Engineer: The site mixes greasy side chains with charged and polar ones, so a binder must cover the former without stranding the latter away from water. The target is an integrase zinc-binding domain-containing protein from Sesamum latifolium, and the binder is a nanobody.

Target: MGEPWFADFANFLAGKVIPSHLSYQQRKRFFSDIKYYLWDEPYLYKQCGNGMVRRCVSEEEIQSILGFCHDREVGGQHGGAKTAAKVLQCGFYWPSLFKDAHKVQQQFSRVGFTLDKPKDSP

Starting nanobody: DVQLQESGGGLVQAGGSLRLSCAASGSISSIAMIGWWRQAPGKEREFVARITKKGSILLADSVKGRFTISIDSAENTLALQMNRLKPEDTAVYYCFAFQGLNYWGQGTQVTVSS

Predicted starting complex, target first:
Amino acid sequence: MGEPWFADFANFLAGKVIPSHLSYQQRKRFFSDIKYYLWDEPYLYKQCGNGMVRRCVSEEEIQSILGFCHDREVGGQHGGAKTAAKVLQCGFYWPSLFKDAHKVQQQFSRVGFTLDKPKDSP
Amino acid sequence: DVQLQESGGGLVQAGGSLRLSCAASGSISSIAMIGWWRQAPGKEREFVARITKKGSILLADSVKGRFTISIDSAENTLALQMNRLKPEDTAVYYCFAFQGLNYWGQGTQVTVSS
């Protein structure tokens, strides 16, 4: 398992470590983006555009959180967008959360519709 | 829980100044992030300013150079100094805190007349 997607932000906010591999434009973007992250050990949080502060989630936790949020959907409407909305309501964030929520819903549907898809597709 | 109470709102003419305060339960200096959002009639709530426990300040582009955010640890309050006010600054201003959970105050009305 590699380092989490937020490692550069956490390392800088916790220990002032500037990532060494960044180009000029990547460094400019990094310092622009980092303003919206908060380090409150042991977690990193992101200030989202609607004012909500959410915990940054590592790849190791994503499937567990998605499963929890998918199982908590009630009523007759299901879908990746509903799961993603629940993830956000619970106070979690990662950059691909909408994509990942759609993949979880698609995996539940694969048994009936997978004859034309590769076995390793989402 | 963090309880928040805003004060200092009111009516002011364009170009004027106003100072908002937010009293917090518990020690304000231990709160991970505290700040201000505002909501004008018919609009979504928008970010104004925040300060973190480590002293990092962020202001919305629309208020940079006009608003200043600060903490008074002795009074246990958050302040928002608003200068050169414009009619578009008219809104309900909410104090906001993050400390494991998100907490909101009840809001204080700021009205800027032309």
């Amino acid at each position: 398992m590699g380092e989490p997607w937020f490692a550069d932000f956490a390392n800088f906010l916790a220990g002032k470590v500037i990532p060494s591999h960044l180009s000029y434009q990547q460094r400019k973007r990094f310092f622009s983006d980092i303003k919206y992250y908060l380090w409150d050990e042991p977690y990193l949080y992101k200030q989202c555009g609607n004012g909500m502060v959410r915990r940054c989630v590592s790849e190791e936790e994503i499937q567990s959180i998605l499963g929890f949020c998918h199982d908590r959907e009630v009523g007759g409407q299901h879908g990746g967008a509903k799961t993603a909305a629940k993830v956000l309501q619970c106070g979690f964030y990662w950059p691909s959360l909408f994509k990942d929520a759609h993949k979880v819903q698609q995996q539940f549907s694969r048994v009936g519709f997978t004859l034309d898809k590769p076995k390793d597709s989402p | 829980d963090v309880q928040l109470q805003e004060s200092g709102g009111g009516l002011v003419q364009a170009g004027g100044s106003l100072r908002l305060s937010c009293a917090a339960s518990g020690s304000i200096s231990s709160i991970a992030m505290i700040g201000w959002w505002r909501q004008a009639p018919g609009k979504e709530r928008e970010f104004v300013a925040r300060i973190t426990k480590k002293g990092s300040i962020l202001l919305a582009d629309s208020v940079k150079g006009r608003f200043t955010i600060s903490i008074d640890s002795a009074e246990n309050t958050l302040a928002l100094q608003m200068n050169r006010l414009k009619p578009e600054d008219t809104a309900v201003y909410y104090c906001f805190a993050f400390q494991g959970l998100n907490y909101w105050g009840q809001g204080t009305q700021v009205t800027v007349s032309s």

Analyst: All structures and outcomes here are model predictions, so experiments might disagree. Numbering is sequential along each chain, not by an antibody scheme. The starting sequence is our first working design.

Engineer: What do Arg50→Lys and Lys53→Arg in CDR2 do, with Asn102→Asp in CDR3?

Analyst: Predicted binding is reduced. Originally, Arg50 hydrogen-bonds to the target's Gln47 and Lys35 backbone, Lys53 forms a salt bridge with target Asp40, and Asn102 contacts target Met52 and bonds to the Val53 backbone. The variant has no reliable pose, so its contacts are unknown, though lysine may struggle to bridge arginine's two partners.

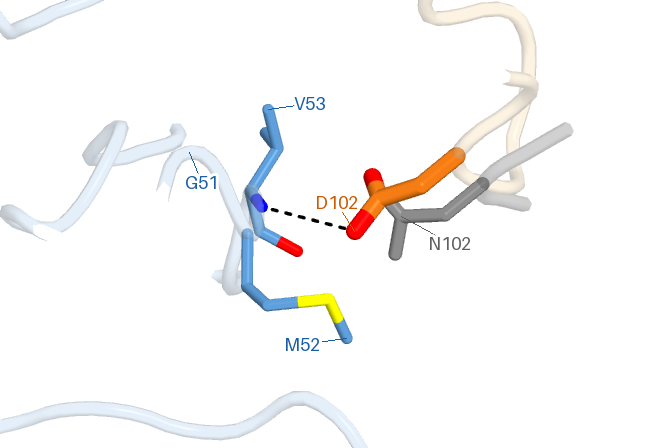
Asn102→Asp near target Gly51, Met52 and Val53, with the old side chain gray, the new orange and target residues blue. Each close-up shows one of several predicted models, with close polar atoms joined by dashes; only those that persist from model to model count as bonds in the text.

Engineer: And Lys53→Asp, Leu58→His and Phe98→Tyr, across CDR2 and CDR3?

Analyst: Predicted binding is greatly reduced, and placement is uncertain. Aspartate could repel the target's Asp40. The other mutations add polarity where Leu58 lies against target Lys35 and Tyr36, and Phe98 against Tyr45 and Val53.

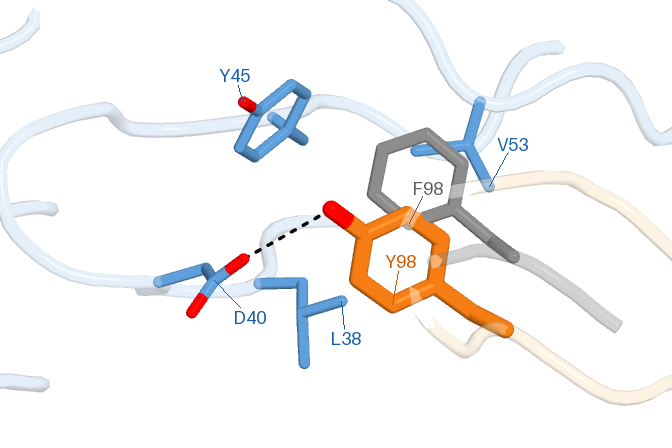
Phe98→Tyr beside target Leu38, Asp40, Tyr45 and Val53.

Engineer: What about Met33→Leu in CDR1, with Arg50→Asn and Phe98→Met?

Analyst: These leave predicted binding much reduced, without a dependable pose. Met33 originally covers the target's Leu38 and Val53. Both hydrophobic swaps keep their character, whereas asparagine may be too short for Arg50's bonds.

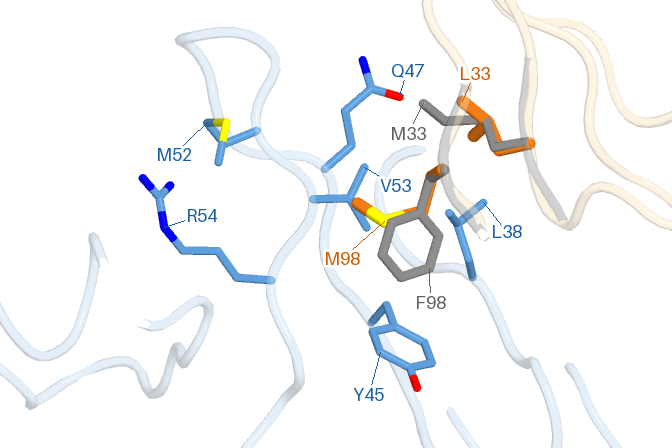
Phe98→Met and Met33→Leu, overlaid on the earlier pose, near target Leu38, Tyr45 and Val53.

Engineer: Suppose we take Thr52→Asn in CDR2, with Leu101→Arg and Asn102→Glu in CDR3?

Analyst: Predicted binding is sharply reduced. Thr52 rests on the target's Leu38, which may suit the more polar asparagine less, while Leu101 has no steady partner. No trustworthy pose emerges to settle the cause.

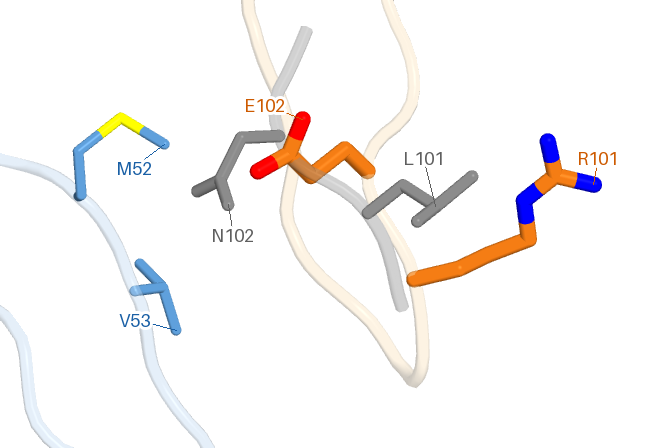
Asn102→Glu and Leu101→Arg near target Met52 and Val53.

Engineer: How do Met33→Tyr, Arg50→Glu and Leu58→Phe fare?

Analyst: Predicted binding is heavily reduced, and the geometry is unresolved. Glutamate cannot donate hydrogen bonds as Arg50 does, and two rings may crowd spaces that held slimmer side chains.

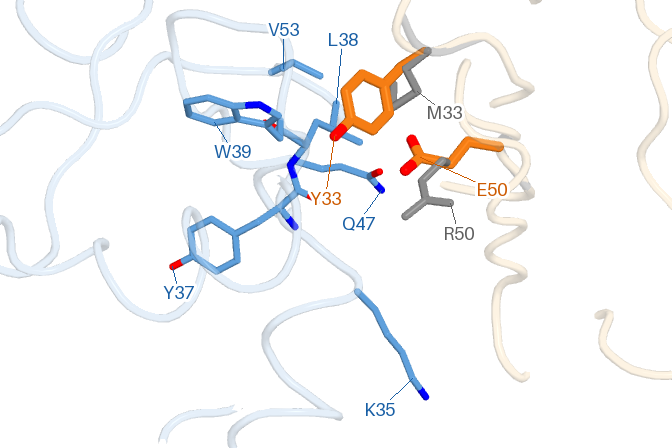
Met33→Tyr and Arg50→Glu, overlaid on the earlier pose, near target Lys35, Leu38 and Gln47.

Engineer: And Leu58→Val with Phe98→Tyr and Gln99→Tyr in CDR3?

Analyst: Again predicted binding is greatly reduced, with no credible pose. Valine may fall short of the target's Lys35 and Tyr36, and Gln99, which only grazes Asp40, gains considerable bulk.

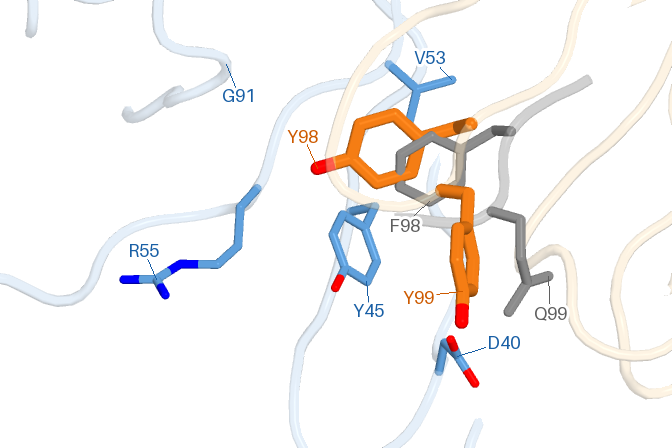
Phe98→Tyr and Gln99→Tyr near target Asp40, Tyr45 and Val53.

Engineer: What follows from Arg50→Tyr, Phe98→Tyr and Asn102→His?

Analyst: Predicted binding is reduced. Rigid rings may not reproduce the bonds that Arg50 and Asn102 make to the target's backbone, though the pose is too doubtful to say.

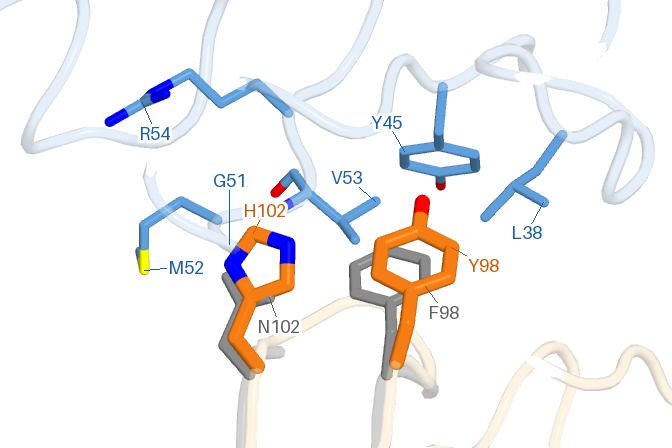
Phe98→Tyr and Asn102→His, overlaid on the earlier pose, near target Tyr45, Met52 and Val53.

Engineer: And Arg50→Tyr with Phe96→Gly and Phe98→Ile in CDR3?

Analyst: Predicted binding is strongly reduced, and no clear pose forms. Both phenylalanines cover the target's Val53, so this design probably gives up hydrophobic contact along with Arg50's bonds.

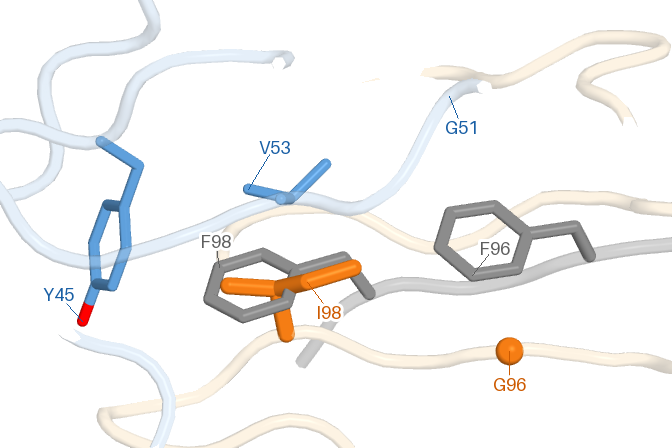
Phe98→Ile and Phe96→Gly near target Tyr45, Gly51 and Val53.

Engineer: What about Thr52→Asp, Leu58→Ile and Phe98→Tyr?

Analyst: Predicted binding ends up much reduced, with placement again uncertain. A charge beside the target's Leu38 could be costly. Tyr98 keeps appearing in weaker designs, but never alone.

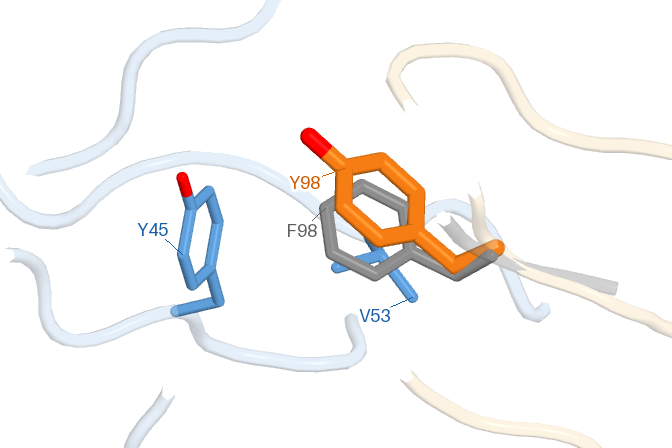
Phe98→Tyr beside target Tyr45 and Val53.

Engineer: And Leu58→Ser, Phe96→Trp and Asn102→Trp?

Analyst: Predicted binding is greatly reduced. Serine offers little of leucine's packing surface, and two tryptophans may crowd the target strand around Val53. Lacking a reliable pose, that remains inference.

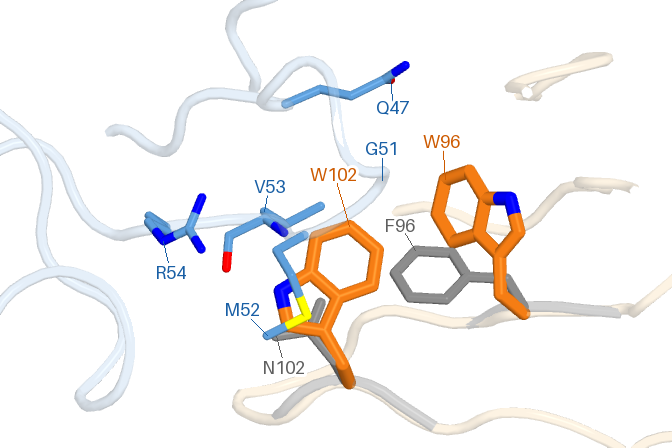
Asn102→Trp and Phe96→Trp, overlaid on the earlier pose, near target Gly51, Met52 and Val53.

Engineer: What happens with Lys53→Arg, Lys54→Asn and Ser56→Phe, all in CDR2?

Analyst: Predicted binding is improved, and this becomes the working design. Ser56 had no steady partner, but Phe56 nestles against the target's helical Phe12, Leu13, Ile34 and Lys35, plausibly shielding greasy surface from water. Lys54 only brushed Leu13, whereas Asn54 packs against it and bonds to its backbone. Arg53 trades the salt bridge for a bond to the target's Trp39 backbone.

The pose also shifts. The binder's Ala32 and Gly100 backbone engage Asp40, while its Trp37, Thr52 and Phe96 lose packing contacts.

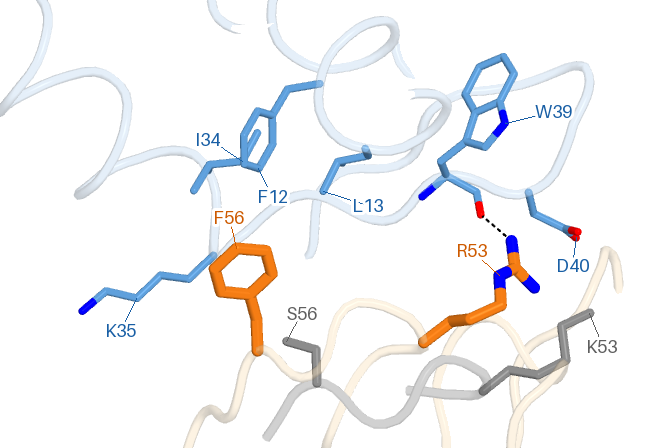
Ser56→Phe and Lys53→Arg near target Phe12, Leu13, Ile34, Lys35, Trp39 and Asp40.

Engineer: From there, what about Ser29→Leu in CDR1, Thr52→Ser and Gln99→Arg?

Analyst: Predicted binding is improved, so all three carry forward. The contacts do not explain why. Position 29 still has no steady partner, 52 and 99 still only skim the target's Leu38 and Asp40 respectively, and Phe98 loses a contact with Leu38.

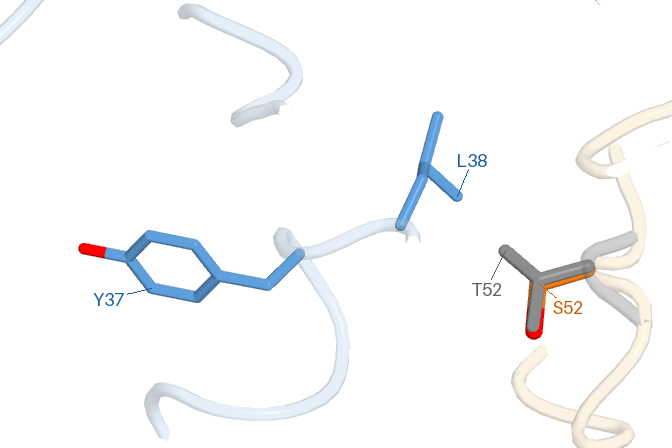
Thr52→Ser beside target Tyr37 and Leu38.

Engineer: And Asn54→Asp, Phe56→Tyr and Leu58→Trp?

Analyst: Here predicted binding is reduced. Asp54 loses the bond to the target's Leu13, perhaps because it lacks asparagine's amide donor. Tyr56 has no steady contact, and Trp58 keeps target Lys35 but loses Tyr36. The pose shifts, restoring a salt bridge to Asp40, which evidently does not compensate.

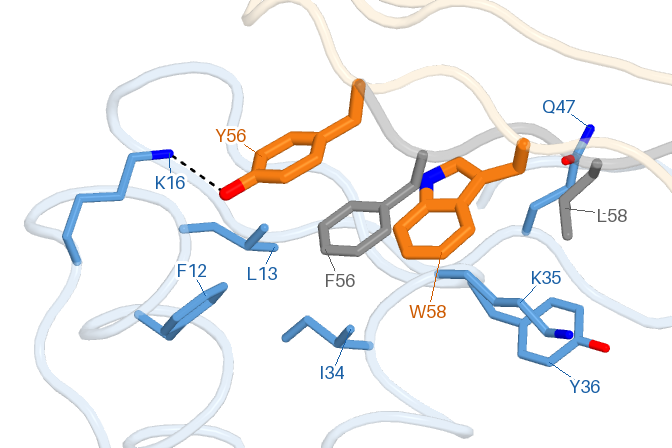
Phe56→Tyr and Leu58→Trp near target Phe12, Leu13, Ile34, Lys35 and Tyr36.

Engineer: What do Met33→Leu, Asn54→Lys and Phe56→Ser give?

Analyst: Predicted binding is sharply reduced. Leu33 keeps the target's Leu38, but the restored Lys54 and Ser56 let go of the helices and the pose shifts. Since Arg53 is still present, this suggests that Asn54 and Phe56 matter, without separating the two.

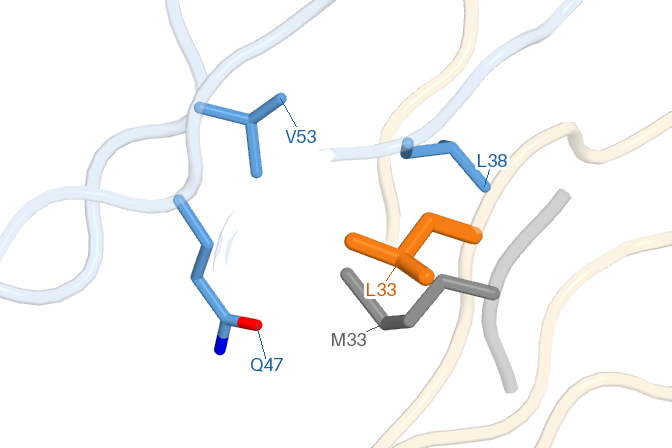
Met33→Leu near target Leu38, Gln47 and Val53.

Engineer: And Ile31→Leu in CDR1, with Phe98→Met and Leu101→Arg?

Analyst: Predicted binding is improved, making this the working design. Met98 keeps the target's Tyr45 and Val53 and adds Leu38 and Asp40, perhaps because it bends where a ring cannot. Arg101 just grazes Asp40, and position 31 stays uninvolved. The binder's Phe47 and Leu58 also gain packing, and Arg50's shifts from target Gln47 to Leu38. Met98 and Arg101 each appeared in a weaker design earlier, so context seems important.

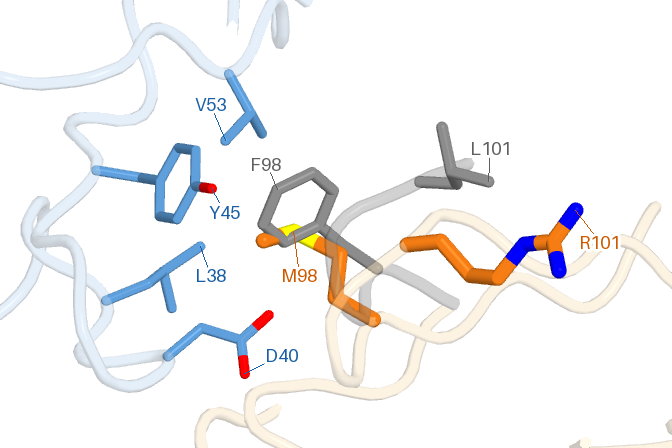
Phe98→Met and Leu101→Arg near target Leu38, Asp40, Tyr45 and Val53.

Engineer: How about Arg50→Leu, Asn54→Ser and Phe56→Trp?

Analyst: Predicted binding is heavily reduced, with no dependable pose. Leucine cannot make Arg50's hydrogen bonds, serine may not reach the target's Leu13, and tryptophan may overfill Phe56's niche.

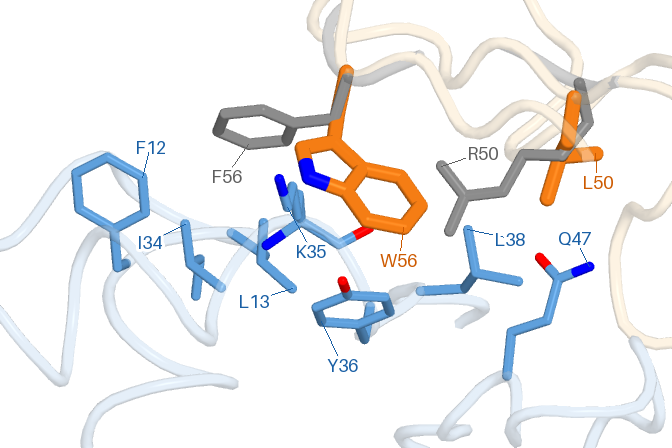
Phe56→Trp and Arg50→Leu, overlaid on the earlier pose, near target Phe12, Leu13, Lys35 and Gln47.

Engineer: And Met33→Ile, Phe56→Tyr and Met98→Phe?

Analyst: They leave predicted binding greatly reduced. Ile33 holds the target's Leu38, but Phe98 gives up Leu38 and Asp40. Tyr56 keeps Ile34 and Lys35 while losing Phe12 and Leu13, suggesting that its hydroxyl suits this greasy patch poorly.

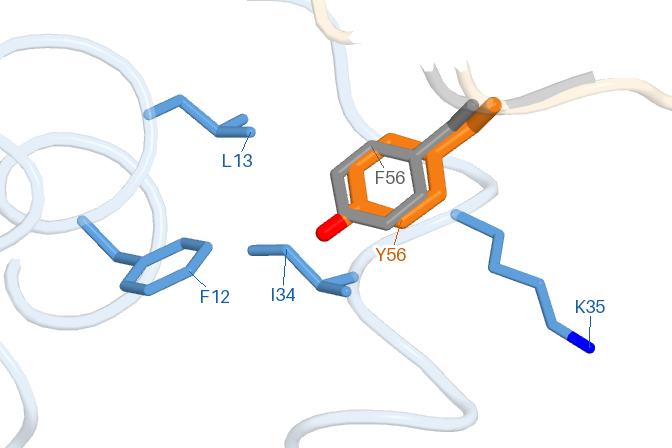
Phe56→Tyr beside target Phe12, Leu13, Ile34 and Lys35.

Engineer: What about Arg50→His, Met98→Leu and Arg101→Lys?

Analyst: Predicted binding is reduced. His50 still rests against the target's Leu38 and Gln47 but makes neither hydrogen bond. Leu98 keeps only Tyr45, and Lys101 has no steady contact. Shorter reach may explain these losses.

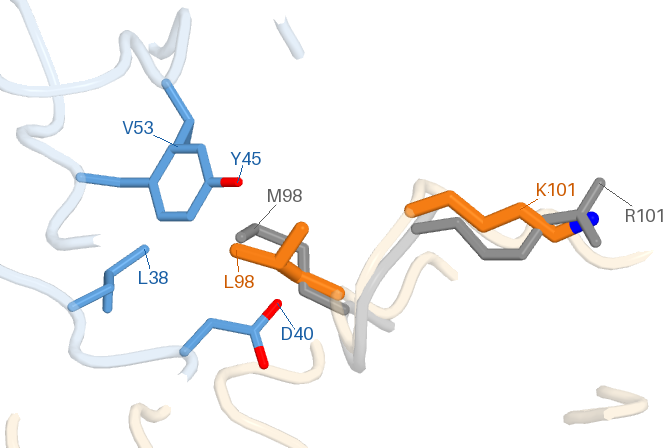
Met98→Leu and Arg101→Lys near target Leu38, Asp40, Tyr45 and Val53.

Engineer: Which design is best overall?

Analyst: The working design, carrying Ser29→Leu, Ile31→Leu, Thr52→Ser, Lys53→Arg, Lys54→Asn, Ser56→Phe, Phe98→Met, Gln99→Arg and Leu101→Arg. Its predicted binding is greatly improved over the start, with a confidently modelled interface.

Sequence: DVQLQESGGGLVQAGGSLRLSCAASGSILSLAMIGWWRQAPGKEREFVARISRNGFILLADSVKGRFTISIDSAENTLALQMNRLKPEDTAVYYCFAMRGRNYWGQGTQVTVSS

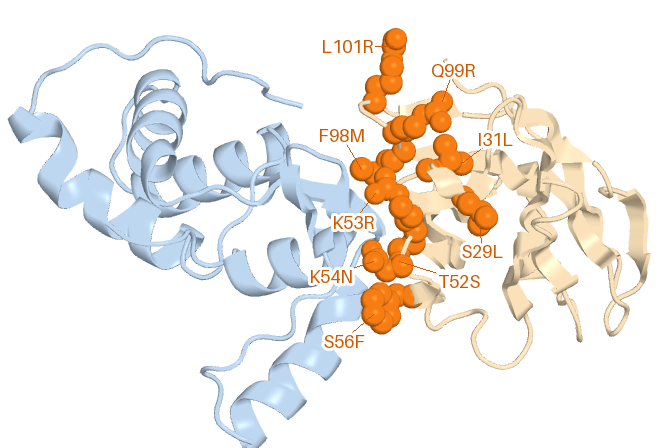
The final complex, with target pale blue, binder pale orange and side chains changed from the start as orange spheres.

Engineer: So what does this target want?

Analyst: The predictions favor phenylalanine at binder position 56 against the target's Phe12, Leu13, Ile34 and Lys35, with asparagine at 54 bonding to the Leu13 backbone. They favor a long donor, arginine, at 50 for target Gln47 and the Lys35 backbone, and flexible methionine at 98 across Leu38, Asp40, Tyr45 and Val53. The binder's Met33, Phe47 and Leu58 add hydrophobic packing, while Ala32 and the Gly100 backbone meet Asp40.

They disfavor replacing Arg50 or Leu58, tyrosine, tryptophan or serine at 56, and tyrosine at 98, and the salt bridge from position 53 appears dispensable. Because mutations always come in threes, each single preference remains an inference.